# Side-chain requirements of a minibinder for a QdtA cupin domain

A site that mixes exposed hydrophobic side chains with acidic residues and open backbone groups poses a chemical problem: a binder must cover the nonpolar surface without leaving buried polar atoms unpaired. Here the site belonged to a sugar 3,4-ketoisomerase QdtA cupin domain-containing protein from the Parcubacteria group.

Target sequence: MPMYPTVDTVVEFHARGPWKTKSGGELSVAFALPIEIIMSHYFNYVANELARVPEDIRGLRMYISRGFKKGSIGGTEFHRVREEFVFGLEGRLRWWCDDVYGNRKEWILKPGFGLWMHPYILHSYEVLEENSGLIVIANTLFNPENPATHDTYSQEEFSELRLSLTRCAEEKL

Starting 76-residue minibinder: SVDDLGIDDPEIKELIKEIEELKKEMKENGAKNPFIPGEELLKRLAVAHPGDIEQIKKVLRSFKVSLRLKLEALKQ

Structure prediction before any mutation:
Amino acid sequence: MPMYPTVDTVVEFHARGPWKTKSGGELSVAFALPIEIIMSHYFNYVANELARVPEDIRGLRMYISRGFKKGSIGGTEFHRVREEFVFGLEGRLRWWCDDVYGNRKEWILKPGFGLWMHPYILHSYEVLEENSGLIVIANTLFNPENPATHDTYSQEEFSELRLSLTRCAEEKL
Amino acid sequence: SVDDLGIDDPEIKELIKEIEELKKEMKENGAKNPFIPGEELLKRLAVAHPGDIEQIKKVLRSFKVSLRLKLEALKQ
Repeated sequence: MPMYPTVDTVVEFHARGPWKTKSGGELSVAFALPIEIIMSHYFNYVANELARVPEDIRGLRMYISRGFKKGSIGGTEFHRVREEFVFGLEGRLRWWCDDVYGNRKEWILKPGFGLWMHPYILHSYEVLEENSGLIVIANTLFNPENPATHDTYSQEEFSELRLSLTRCAEEKL
Repeated sequence: SVDDLGIDDPEIKELIKEIEELKKEMKENGAKNPFIPGEELLKRLAVAHPGDIEQIKKVLRSFKVSLRLKLEALKQ
């Protein structure tokens, strides 16, 4: 198994439903995962002592981002600890991921569709419709006053990671 | 047992075995939280993705990736 995740490890979720509700609306299930899978890196108190992630960001966070301008580009970043579950809320976005091995995959993010992305997956999006929006569930909190908790790295840092992996592989041979 | 769930897929059985081996290695490297048994995890996945063996495989493959990353972090 490769040391780092590939784009083939990105899991697609298709919403189940809809079902009618008594209030006249609809219910759909965007995704379902056992909590043990989502929160796996918080199973161990020792992980805080070994991980670069500060103690104060243990938890889940869900955020909603909406009202996007058509044609805007977002993301182009990766994480070292955080796993993210992104879902289409409104409109349509072109979503693409790159792995450290140079592979790329693309999807259309729209209501009823979601993705699970591991750390070390560079992700970017383009807004295809005015007022598009998305929902993210992240398995880390975020403290804006502590930059160490941001766990967000640039495309340039991604390129540096690729170079370091090549050097590491050569040293082990 | 996974046989009681009617899931007879050899890849799922192998993935569960590999995940259990990763959990054991994580415990040997200082992980203290007892993971749920693989059979119980599979039951929960069957509730989450009823009748969708291919989705269960994808989730299990990705969970294995997540555990591998955490094991490597524990070793540092």

Every structure and binding outcome came from computation, not measurement. Each candidate was built on and compared with the template, the best design up to that point. Residues belong to the binder unless marked as the target's.

## Helix 2 and target P34

The first candidate, L41E with A48S, was predicted to diminish binding. In the template, L41 lay against target P34 and I37, and A48 against target A32. No reliable pose emerged, but polar groups plausibly suited this hydrophobic patch poorly.

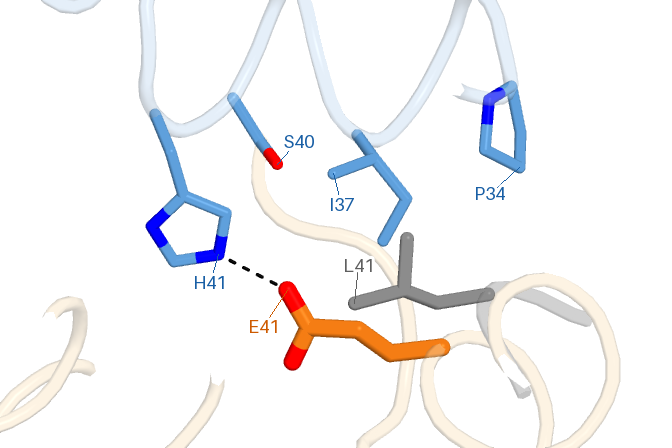
L41E beside target P34, I37, S40 and H41, with the old side chain gray, the new one orange and target residues blue. Each close-up shows one of several predicted models, with close polar atoms joined by dashes; the description keeps to bonds found in a majority of the models.

Pairing L41I with L45F sharply diminished predicted binding. Both leucines had rested on target P34, and the candidate could not be placed with confidence. Since both replacements were hydrophobic, shape probably mattered too.

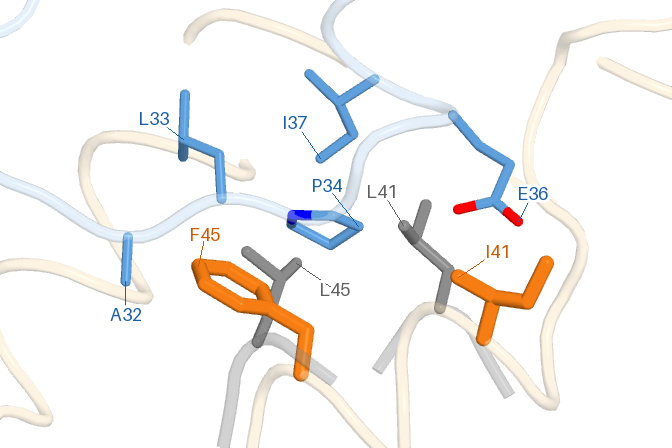
L41I and L45F near target L33, P34 and I37.

## Helix 3 and neighboring positions

P50F with V65M was predicted to diminish binding greatly. Loop residue P50 had touched target R16, while V65 on helix 3 sat among target P5, T9 and H118. Either larger side chain might have crowded its site, though no dependable pose showed this.

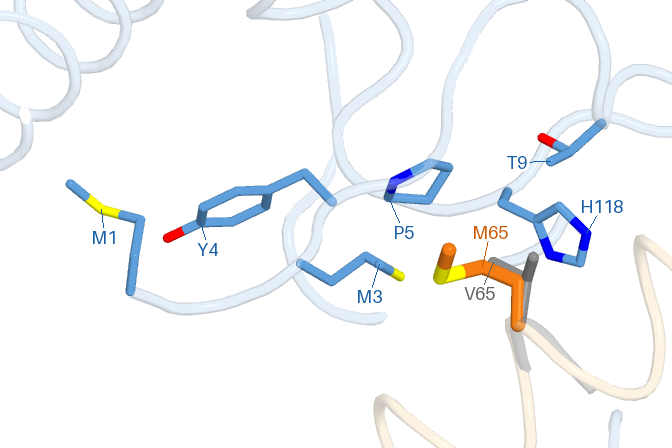
V65M among target P5, T9 and H118.

Modelled binding also fell steeply with V59L and V65H. V59 had contacted target L33, and the new arrangement was uncertain. Histidine, like methionine, may have been too large for position 65.

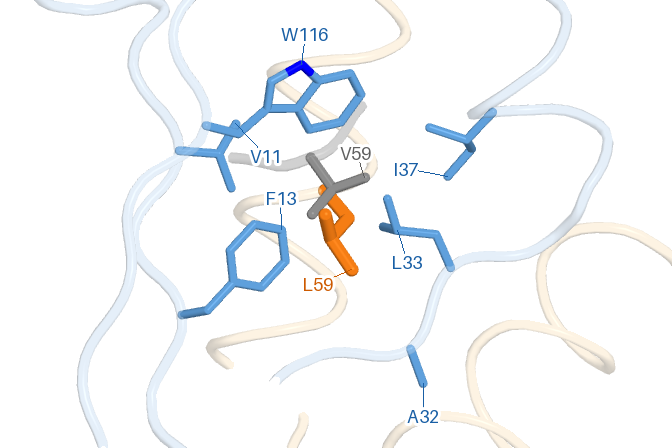
V59L near target V11, L33 and W116.

F63V and L74V together diminished predicted binding. V63 still reached target I37, and V74 met target Y45, but the backbone hydrogen bond from S62 to target H118 disappeared. Removing the aromatic ring may have changed how helix 3 was seated.

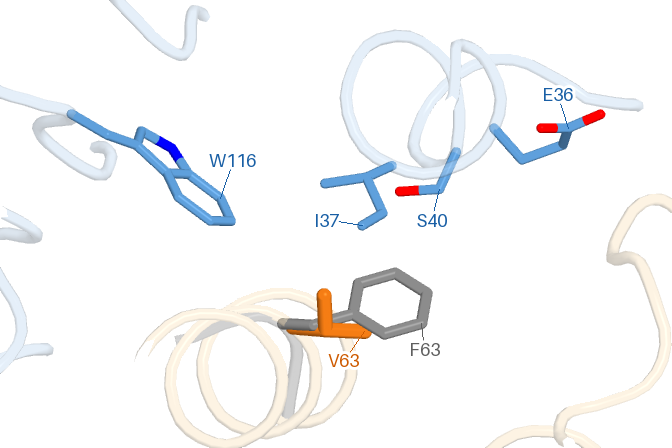
F63V beside target E36, I37 and W116.

The combination of R44E, R68D and K70Q was predicted to boost binding and became the template. E44 stayed on target P34 without arginine's salt bridge to target E36. Q70 kept contact with target H41 but gave up lysine's bonds to target S40 and E83, while D68 only grazed target M1. Although L74 gained a contact with target A47, the contacts did not readily explain the improvement.

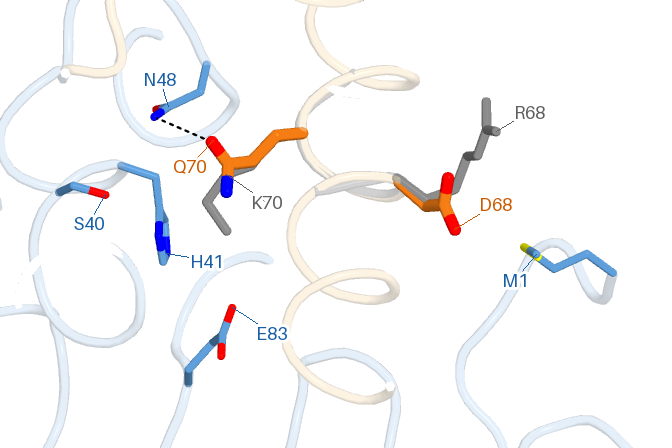
K70Q and R68D with target M1, S40, H41 and E83.

## The loop at position 32 and the helical face

K32M with F63M strongly diminished computed binding. The backbone hydrogen bond from position 32 to target N44 vanished. M63 still met target E36 and I37, yet H49, L69 and Q70 lost their respective contacts with target F13, Y120 and H41, suggesting a broader shift.

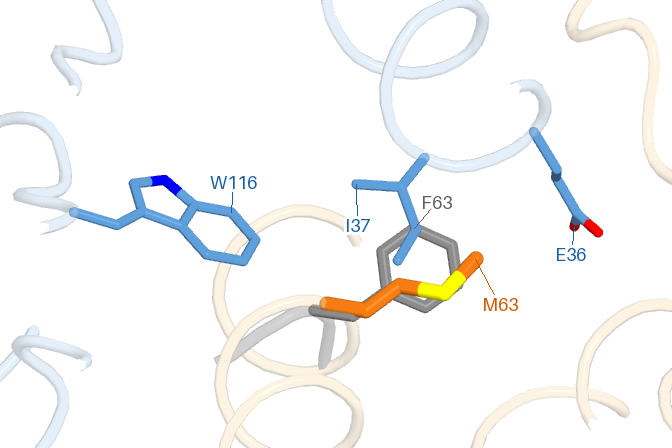
F63M against target E36, I37 and W116.

A candidate carrying K32W, S62N and L69Y was predicted to diminish binding severely. S62 had hydrogen-bonded to target H118 and the target T9 backbone while touching target W116. L69 had fitted against target P5, P119 and Y120. The pose was unresolved, but added bulk could have disturbed either site.

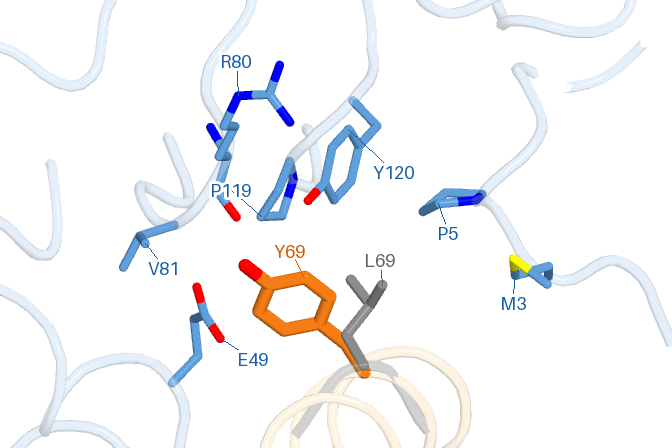
L69Y, laid onto the earlier design's pose, near target P5, P119 and Y120.

K32R, S62K and A73E likewise produced a large predicted loss. A73 had touched target E49, so glutamate there risked repulsion, and lysine was probably too long to reproduce the hydrogen bonds of S62. No trustworthy pose was available to check either idea.

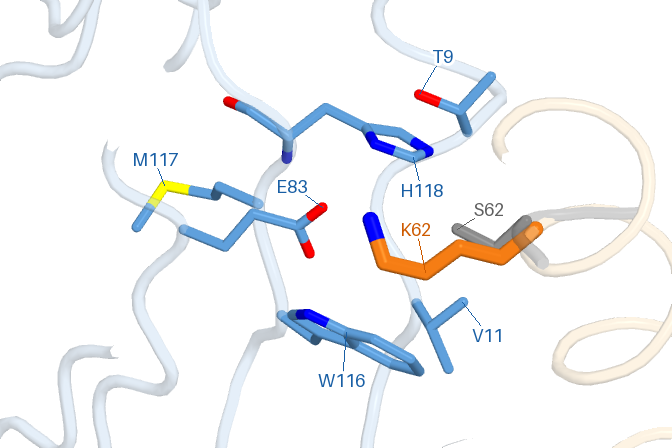
S62K among target T9, W116 and H118.

With K23I and F63V, predicted binding diminished. Position 23 on helix 1 lost its salt bridge to target E36, and V63 retained target I37 but no longer reached target E36. Valine again appeared to cover less of this surface than phenylalanine.

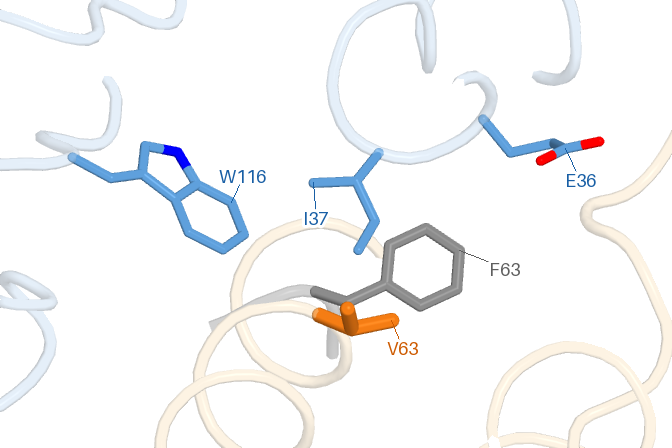
F63V near target E36, I37 and W116.

K32L with V59I boosted predicted binding, and both were carried forward. L32 traded the backbone hydrogen bond to target N44 for contact with target A47, and N33 settled against target F43. I59 remained on target L33, where its extra carbon may have improved the fit while preserving valine's branching.

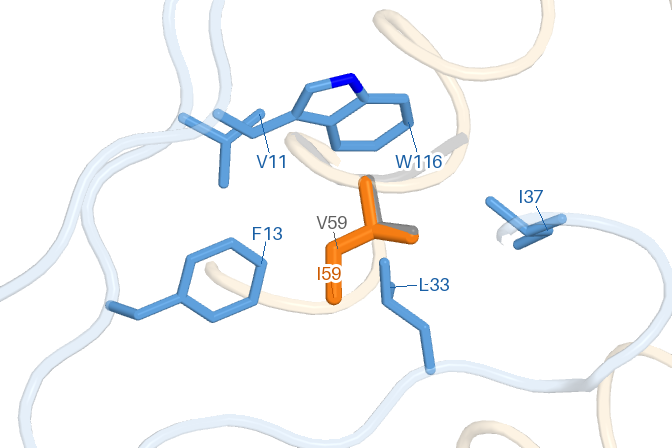
V59I beside target L33, I37 and W116.

L41D, E44P and V65F were together predicted to diminish binding drastically. The candidate had no convincing pose, and each replacement carried a plausible cost. Aspartate brought charge to the contact with target P34 and I37, proline could distort helix 2, and phenylalanine enlarged the side chain facing target P5, T9 and H118.

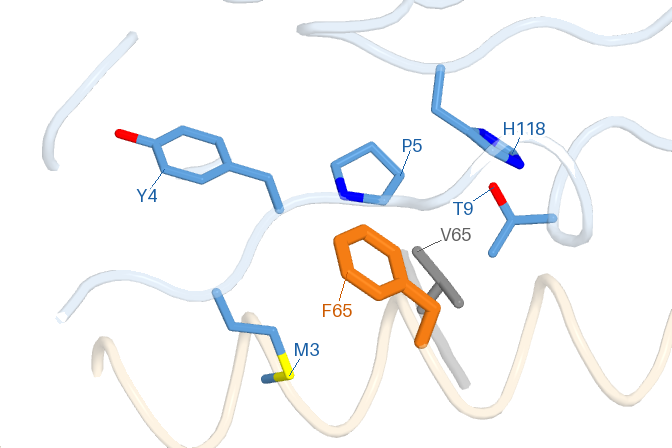
V65F among target P5, T9 and H118.

## The middle of helix 3 and the binder's loops

Combining L32F, S66T and L69F greatly diminished modelled binding. F32 left target A47, T66 hydrogen-bonded to target H118 instead of target E83, and F69 kept target Y120 but exchanged target P5 and P119 for target Y4 and N48. S62 lost its backbone bond to target H118, and V65 its contact there, as though the larger residues had displaced the helix.

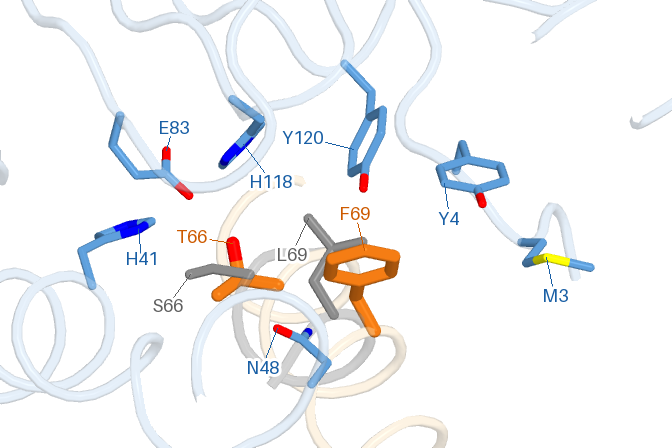
L69F and S66T with target Y4, H41, E83, H118 and Y120.

I36Y with F63M was predicted to diminish binding heavily. Loop residue I36 had only brushed target E36, whereas F63 covered target E36 and I37. The new contacts could not be established, but flexible methionine may again have been a poor substitute for the ring.

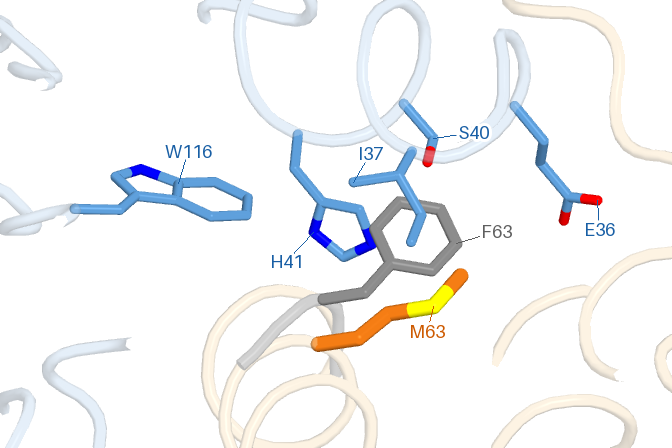
F63M near target E36, I37 and S40.

Predicted binding dropped sharply for P34Y with S66N. Position 34 moved from target F43 to target I35, E36 and M39, and N66 bonded to target S40 in place of target E83. Although K58 gained a salt bridge with target E12, S62 lost its contacts with target T9 and W116 and its backbone bond to target H118, which probably cost more.

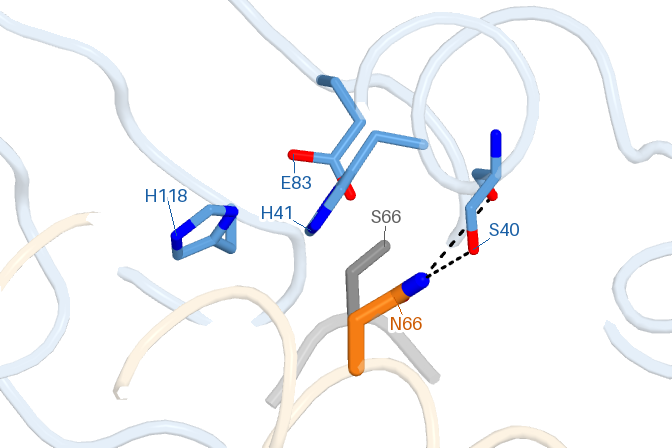
S66N among target S40, H41, E83 and H118.

H49N with S66V diminished computed binding. N49 lost histidine's contact with target F13 and its hydrogen bond to the target A32 backbone. V66, lacking a hydroxyl, could not bond to target E83, and the backbone bond between S62 and target H118 broke again.

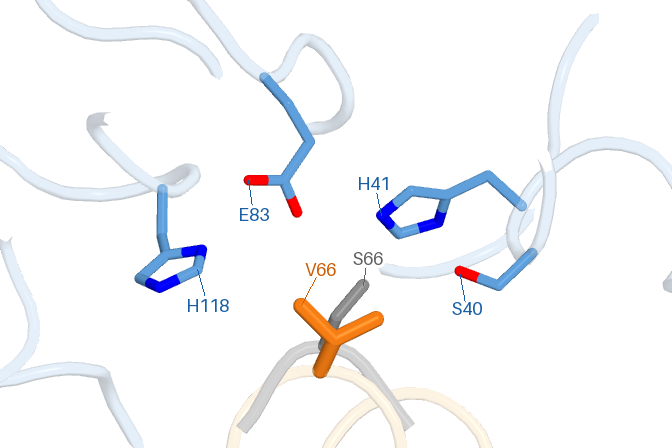
S66V among target S40, H41, E83 and H118.

L32K and H49Y were predicted to boost binding and entered the template. Y49 preserved the contact with target F13 and the bond to the target A32 backbone, and also packed against target R16 and A32. L45 additionally reached target I37. The restored K32 merely skimmed target F43 and V46, so tyrosine's broader ring was the likelier contributor, although it was not tested alone.

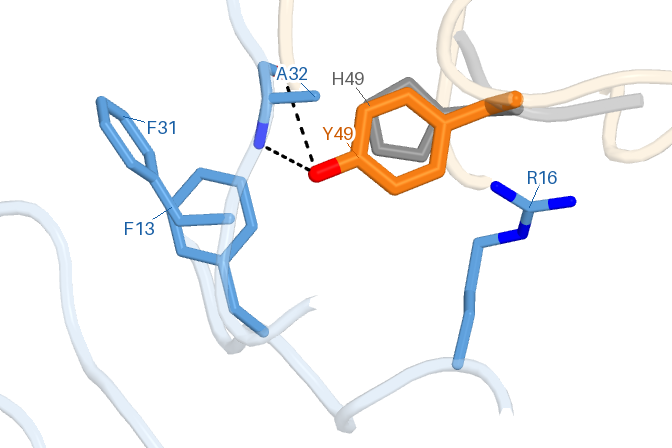
H49Y beside target F13, R16, F31 and A32.

F63L with L74I greatly diminished predicted binding. Although I74 reached target A47, L63 withdrew from target E36 and I37 and scarcely met target W116. K23 lost its salt bridge, L45 left target I37, and E44 approached the like-charged target E36. The phenylalanine may therefore have supported the surrounding contacts.

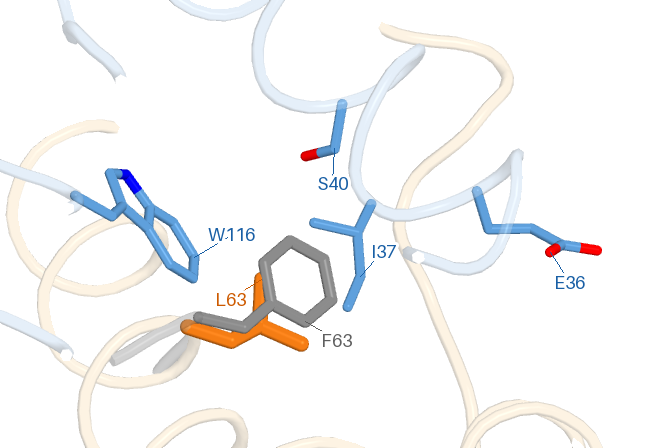
F63L near target E36, I37, S40 and W116.

## The interface as a whole

The best design carried R44E, H49Y, V59I, R68D and K70Q, with position 32 returned to lysine. Its interface was modelled with confidence, and it was predicted to bind far better than the starting design.

Final sequence: SVDDLGIDDPEIKELIKEIEELKKEMKENGAKNPFIPGEELLKELAVAYPGDIEQIKKILRSFKVSLDLQLEALKQ

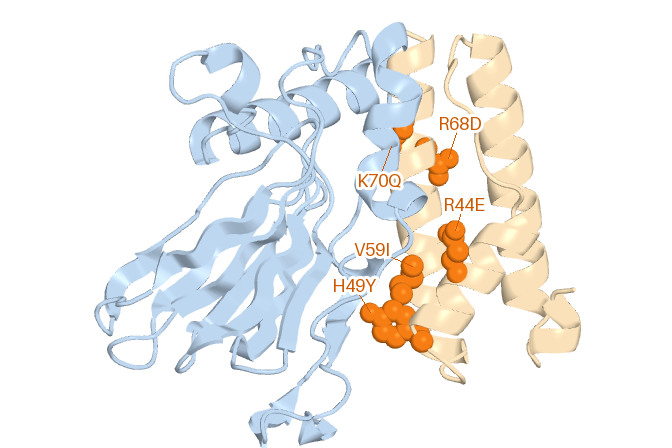
The whole final complex, with the target pale blue, the binder pale orange and side chains that differ from the start as orange spheres.

The predictions favored hydrophobic cover for target L33, P34 and I37: leucines at 41 and 45, isoleucine at 59 and phenylalanine at 63. They also favored small hydrogen-bonding serines at 62 and 66 near target T9, E83 and H118, flanked by aliphatic V65 and L69. Around this center, the preferred design placed tyrosine at 49 against target F13 and R16, lysine at 23 opposite target E36, and neutral, polar glutamine at 70 by target S40 and H41.

Because replacements always came in groups, these individual preferences remained inferences. On that basis, the predictions argued against acidic residues at 41, losing the ring at 49 or 63, and adding bulk at 62, 65, 66 or 69.